Designing a minibinder against ribosome modulation factor from Burkholderiaceae

Target sequence: MDNNGDYWEYIAAEARQAVMQGRSKEDCPYPAGSREAWLWAEEYEVARLAPYFQAGSEAAQNGISWTACPSLPEDMRARWLLGWDYESGELQFAAFRKIEISGRTDMLIA

Starting design: MSKKERKEKIKKAKKEIKKAERIAKALEILLEAIDNGEVDVKDLPFGYTKTILKMFLSYYQGVVKREKLRLESSQ

Here is the predicted structure of the unmutated complex.
């Protein structure tokens, strides 16, 4: 067992479990401003929104248009679209290609 | 965890960081181009808005920060 990795992974798993248990994000057990509190809050948010990412990804896998995204609060809708875009792959961020053609440097098409 | 497993975990984390950094940089450039009027947000595919793109950026910046934290502790 890796001692250096277990501490932060324990904190991340704790945040994911809090989401599964329906606990509030205000239940963070770490002091405000600490790196532990920051990680817990980030992992909580990722876990809270993961079902929407998965639903968007599954929609794209099944050939379902992004216009099928349900009526959702903005953060959930954004995560659904992120999952959809991640799975669609080859066309994500097509505007990056337009920027590169217009002369903006450092844009890479994945 | 074996030494092999630790090295593979570190390699995976570094790969995830590089991917997320590239995507975050591209989003920053796109958002700047929208702000400068070089790209009209209405020309973006898939109904993307400036707000949605900012949320994508925040997500990938979070990936970078989280994975860097794990590497700091694993090395």
């Amino acid at each position: 067992m890796d001692n250096n990795g277990d501490y932060w992974e324990y904190i991340a798993a704790e945040a994911r479990q809090a989401v599964m248990q329906g606990r509030s994000k205000e239940d963070c057990p770490y002091p405000a401003g600490s790196r532990e509190a920051w990680l817990w809050a980030e992992e909580y948010e990722v876990a809270r929104l993961a079902p929407y990412f998965q639903a968007g990804s599954e929609a794209a896998q099944n050939g379902i248009s992004w216009t099928a995204c349900p009526s959702l609060p903005e953060d959930m809708r954004a995560r659904w679209l992120l999952g959809w875009d991640y799975e669609s792959g080859e066309l994500q961020f097509a505007a990056f290609r337009k920027i590169e053609i217009s002369g903006r440097t450092d844009m890479l098409i994945a | 965890m074996s030494k092999k497993e630790r090295k593979e975990k570190i390699k995976k984390a570094k790969k995830e960081i590089k991917k997320a950094e590239r995507i975050a940089k591209a989003l920053e450039i796109l958002l700047e181009a929208i702000d400068n009027g070089e790209v009209d947000v209405k020309d973006l595919p898939f109904g993307y808005t400036k707000t949605i793109l900012k949320m994508f950026l925040s997500y990938y910046q979070g990936v970078v920060k989280r994975e860097k934290l794990r590497l700091e502790s694993s090395q």

All structures and binding outcomes here were computed rather than measured.

1. The variant R22K/M55E underperformed the starting design in silico. Binder M55, in the second helix, had rested against target E74, D75 and A78, whereas glutamate kept only A78. Position 22, in the first helix, was marginal with either side chain. The loss could not be assigned to one mutation, and the starting sequence remained the working design.

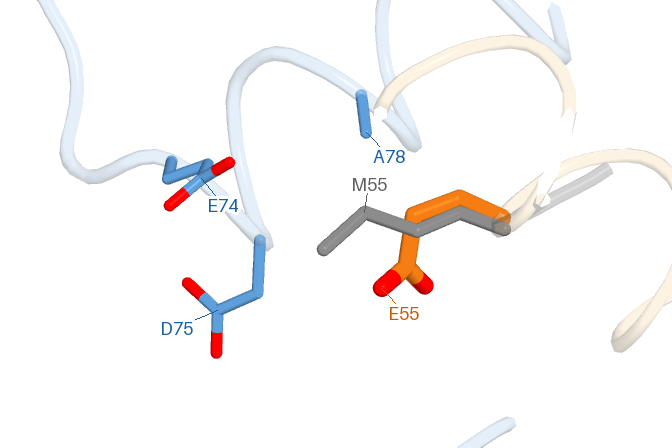
Binder M55E beside target E74, D75 and A78, with the old side chain gray, the new one orange and target residues blue. Here and below, any dashes link polar atoms that lie close in one sampled model; the description keeps to bonds found in a majority of the models.

2. With A26V/I29N/S73H, predicted affinity held level. Valine reached target F96, and histidine still engaged target N4 and W8. Asparagine, however, gave up isoleucine's packing against target I99, R104 and M107, and binder E32 lost its salt bridge to R104. Gains and losses may have cancelled, and nothing was kept.

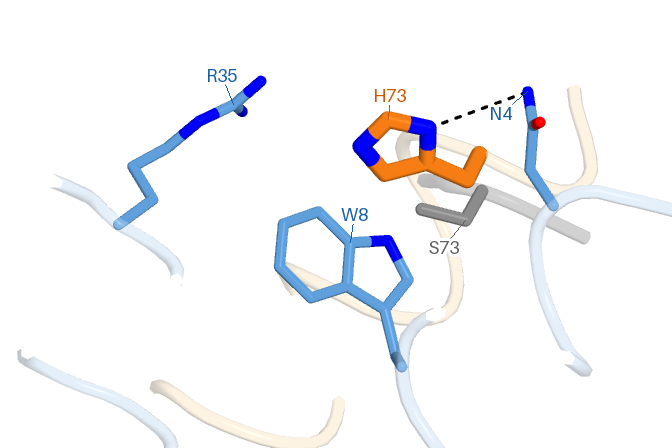
Binder S73H with target N4, W8 and R35.

3. T51Q/K65R/L69F left the modelled interface about as good as before. In the second helix, arginine added a salt bridge to target E42, and phenylalanine occupied leucine's place among target W8, R35, W38 and L39. Meanwhile, glutamine only grazed target E74, and binder R66 lost packing. The working design stayed unchanged.

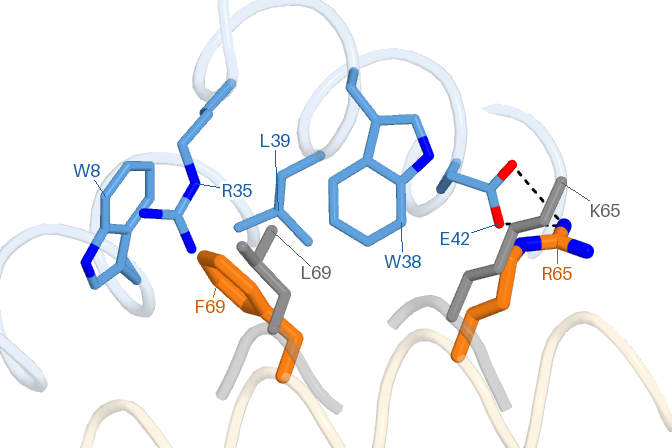
Binder L69F and K65R with target W8, R35, W38, L39 and E42.

4. Predicted affinity fell with G62R/K65E/S74R. The arginines formed new salt bridges, from position 62 to target E42 and from 74 to target E9, while glutamate kept lysine's contact with target W38. These contacts did not explain the decline, although an added acid near target E42 may have been unfavorable.

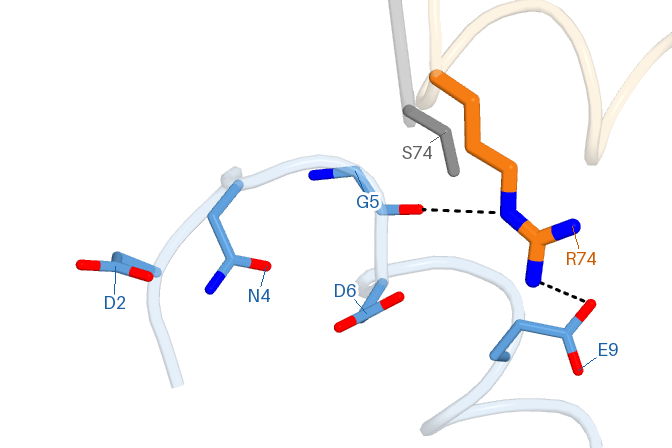
Binder S74R with target D2, N4, G5, D6 and E9.

5. A33E/I52W/F56W was predicted to destabilize the complex severely. The tryptophans still met target L81, but position 56 lost target F93, and binder Y48 lost its hydrogen bond to target D85. The new glutamate paired with target R104 as binder E38 let go of it. The larger rings may have crowded the helix face and shifted the neighboring loop.

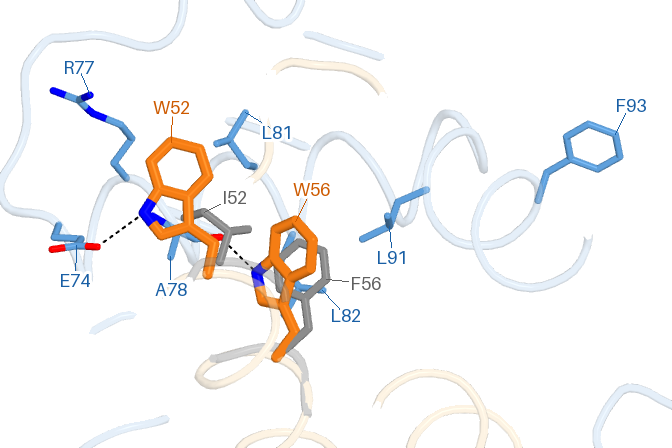
Binder F56W and I52W with target E74, R77, A78, L81, L82, L91 and F93.

6. R66H alone underperformed by a wide margin in silico. In the second helix, the arginine had lain against target W38 and L39 while forming salt bridges with target E42 and E43. The variant could not be placed reliably, so its contacts were uncertain. Histidine, shorter and mostly uncharged, probably could not supply that combination of reach and charge.

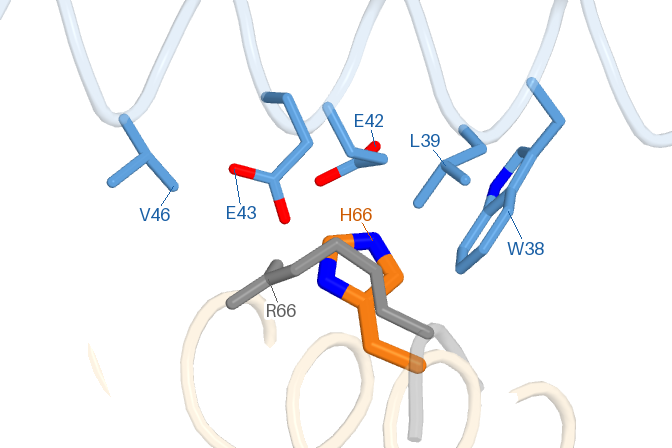
Binder R66H with target W38, L39, E42, E43 and V46.

7. The modelled interface deteriorated with F46E/E72Y. In the loop between the helices, phenylalanine had touched target W66 and W84, but glutamate retained only W66. Tyrosine at 72 found no lasting partner, forfeiting a salt bridge to target R35. Either mutation could have been responsible.

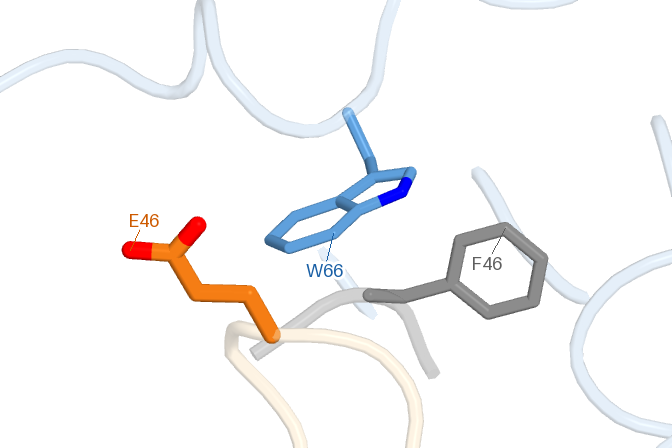
Binder F46E beside target W66, with the old binder laid onto the new pose.

8. Y59R/K65R made little difference to predicted affinity. Tyrosine had leaned on target R79 and L82. Its replacement kept L82, reached target V46 and paired with target E42, but put positive charge near R79. Position 65 still touched target W38. Binder R66 lost its own bridge to E42, suggesting an exchange of partners without net gain. Neither mutation was adopted.

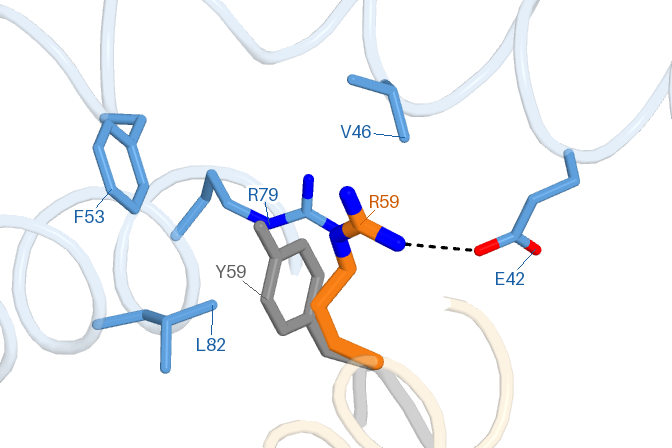
Binder Y59R with target E42, V46, F53, R79 and L82.

9. R22K/F46S/S73D was predicted to strengthen binding and became the working design. Serine at 73 had hydrogen-bonded to target N4 and W8. Aspartate instead nestled against target G5 to W8 and bonded to the backbone of Y7, W8 and E9. Those residues begin a helix, where exposed amide groups suit a carboxylate cap. This was a plausible but unisolated source of the gain, since binder K22 made no stable contact and S46 kept only target W66.

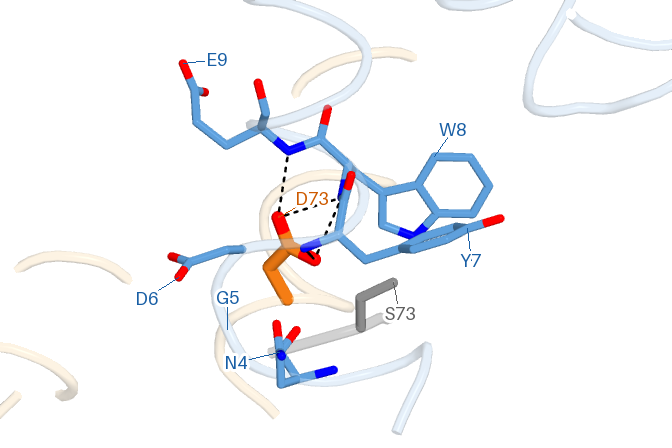
Binder S73D with target N4, G5, D6, Y7, W8 and E9.

10. Against this new working design, I29F/D73H lowered predicted affinity. Histidine touched target N4 and W8 but gave up the cap on the Y7 to E9 backbone. Phenylalanine kept target M107 and L108 while losing I99 and R104. Both ends of the binder's interface had thus shed contacts, and either might have mattered.

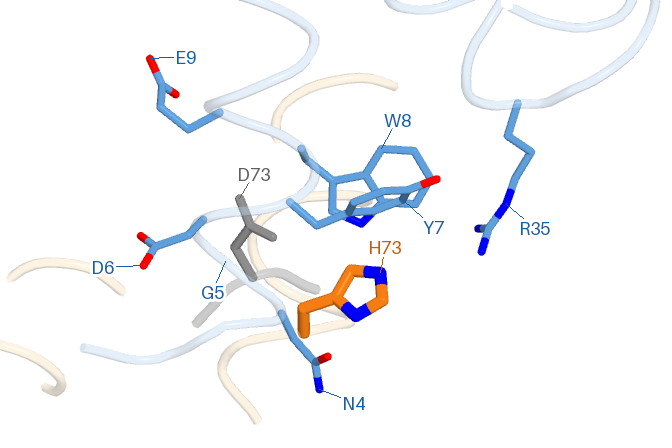
Binder D73H with target N4 to E9 and R35.

11. The variant K22I/M55K/K65V performed on a par with the working design in silico and was not kept. Isoleucine gained target F96, lysine preserved methionine's contacts with target E74 and A78, and valine still met target W38. Position 65 therefore seemed not to require a positive charge.

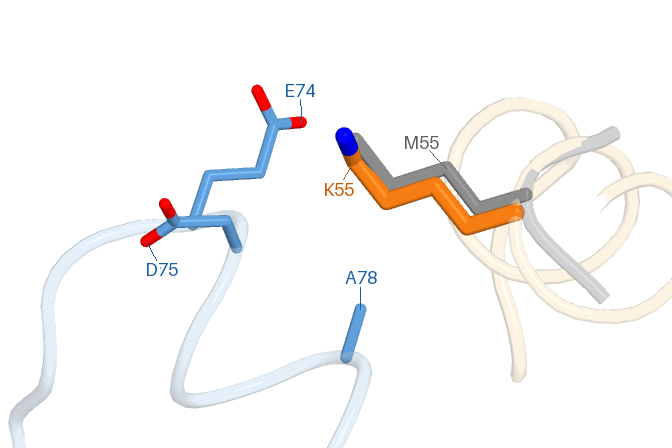
Binder M55K with target E74, D75 and A78.

12. The modelled interface improved with G47I/R70Y, and both mutations were carried forward. Glycine in the loop had only brushed the target, whereas isoleucine settled against target W66, L81 and W84. Tyrosine traded arginine's salt bridge to target E9 for packing against target W8, E9, A12 and L39, plus a hydrogen bond to E43. Binder K9 took over the bridge to target E9. Both mutations plausibly buried more nonpolar surface, though their shares were unknown.

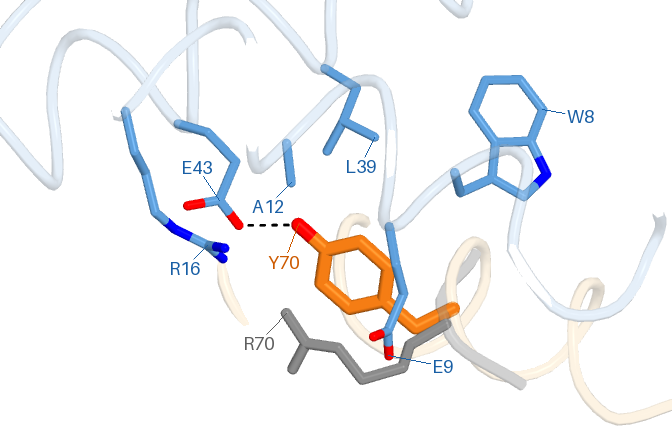
Binder R70Y with target W8, E9, A12, R16, L39 and E43.

13. Predicted affinity was essentially unchanged by S46P/K65R. Proline sat more closely against target W66, and arginine added a salt bridge to target E42, but binder D73 lost its bond to the backbone of target E9. Once again, a variant containing K65R brought no net benefit, and the working design stood.

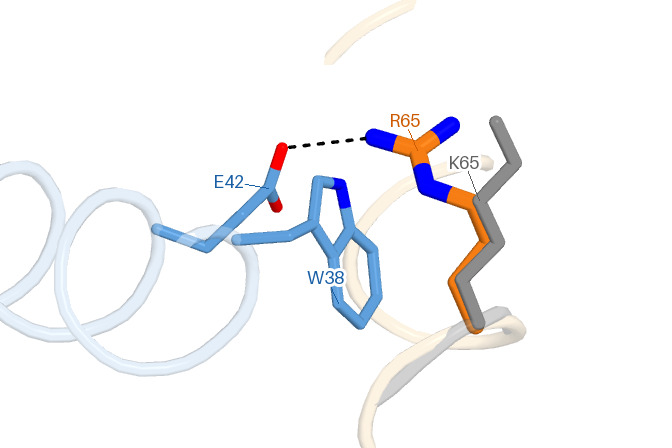
Binder K65R with target W38 and E42.

14. K9P/Y48E was predicted to weaken binding sharply. The loop tyrosine had hydrogen-bonded to target D85 and the L91 backbone while lying against L91 and Q92. Glutamate merely skimmed target R77, and its charge would suit D85 poorly. Proline removed the salt bridge to target E9 and may also have disturbed the binder's first helix, so the damage could have come from either site.

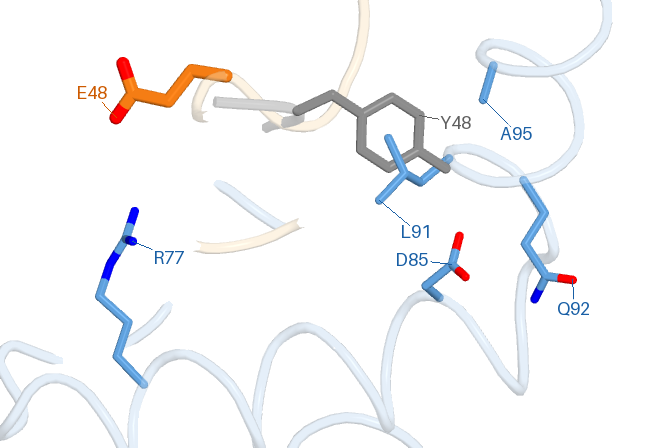
Binder Y48E with target R77, D85, L91, Q92 and A95.

15. With R66N alone, predicted affinity fell steeply. Asparagine touched only target E42, losing the salt bridges to E42 and E43 and the packing against W38 and L39. Nearby binder L69 and Y70 also lost contacts. Together with the histidine result, this suggested that the site needed a long, positively charged side chain.

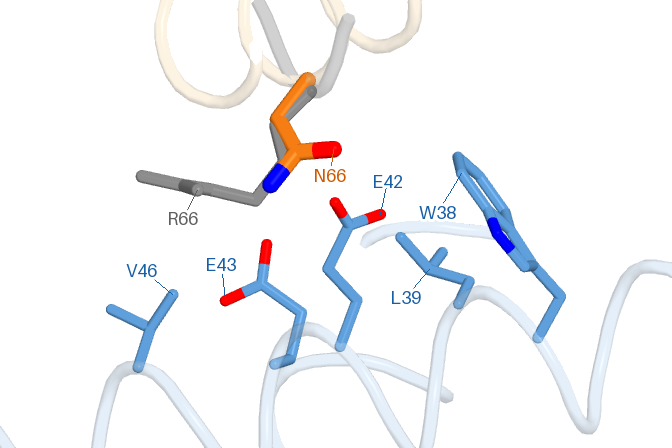
Binder R66N with target W38, L39, E42, E43 and V46.

16. M55E by itself outperformed the working design in silico and was adopted. Glutamate kept target A78 but lost E74, so local contacts did not explain the gain. Farther away, binder L27 met target F96 and binder L44 met target A95, perhaps reflecting a small shift in pose. The same mutation had accompanied a decline in the first variant, suggesting that its effect depended on the surrounding sequence.

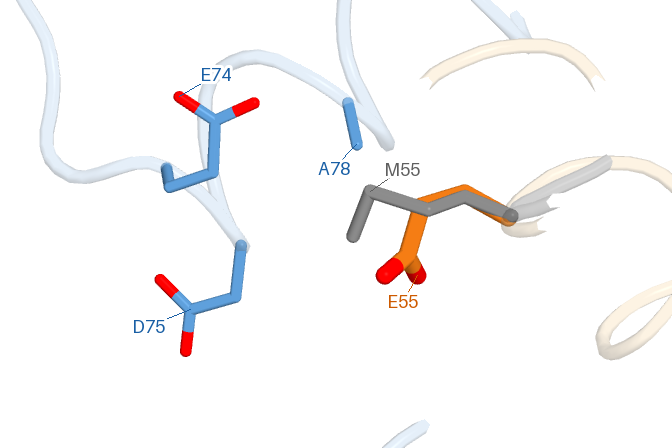
Binder M55E with target E74, D75 and A78.

17. The modelled interface deteriorated markedly with I23V/I47G/D73S. Glycine gave up the close packing against target W66, L81 and W84, and serine contacted only target G5, abandoning the helix cap. Valine moved from target F96 to Q92, while binder L27 and L30 also lost F96. The result supported the value of I47 and D73 without separating the mutations.

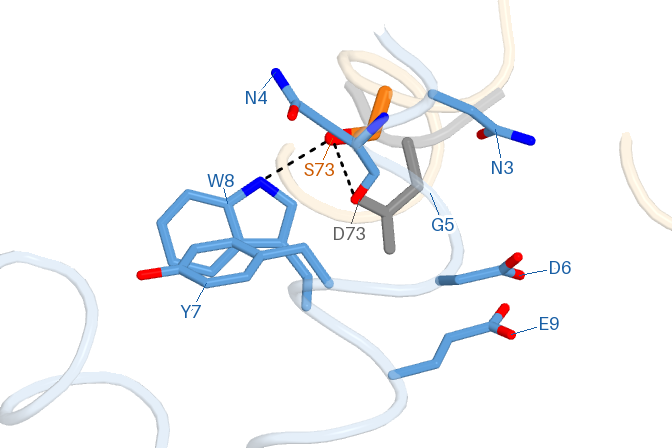
Binder D73S with target N3 to E9.

The best design was variant 16, which carried R22K/F46S/G47I/M55E/R70Y/S73D. It far outperformed the starting design in silico, and its interface was modelled with confidence.

Final design: MSKKERKEKIKKAKKEIKKAEKIAKALEILLEAIDNGEVDVKDLPSIYTKTILKEFLSYYQGVVKREKLYLEDSQ

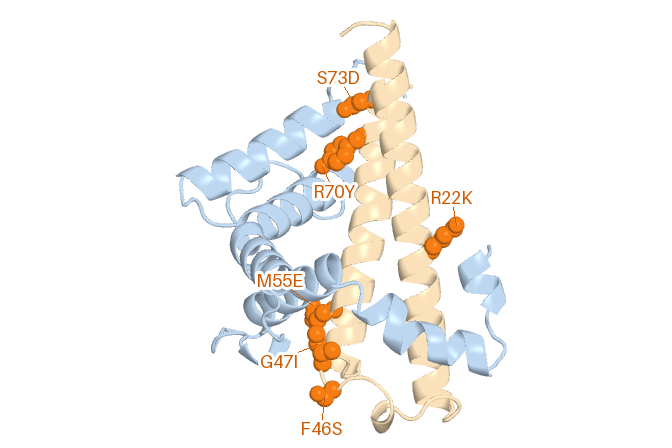
The final complex, with the target pale blue, the binder pale orange and side chains that differ from the start as orange spheres.

Overall, the predictions favored arginine at binder position 66, spanning target W38 and L39 and pairing with E42 and E43. This was the clearest requirement, because it was tested by single mutations. Evidence from combined mutations favored aspartate at 73 to cap the target helix beginning at Y7, tyrosine at 70 against target W8 and L39, and isoleucine at 47 against target W66, L81 and W84. It also favored retaining tyrosine at 48 to bond with target D85. Glutamate at 55 helped in the later background, for unclear reasons.

The favored designs also kept nonpolar side chains at binder 23, 27, 29 and 30 against the target surface around F96 and I99, and at 52 and 56 against target L81. Binder position 65 was comparatively tolerant. The predictions argued against histidine or asparagine at 66, and against variants that removed the cap, stripped the loop of I47 or Y48, or put tryptophans at both 52 and 56. Extra salt bridges were no guarantee of higher predicted affinity.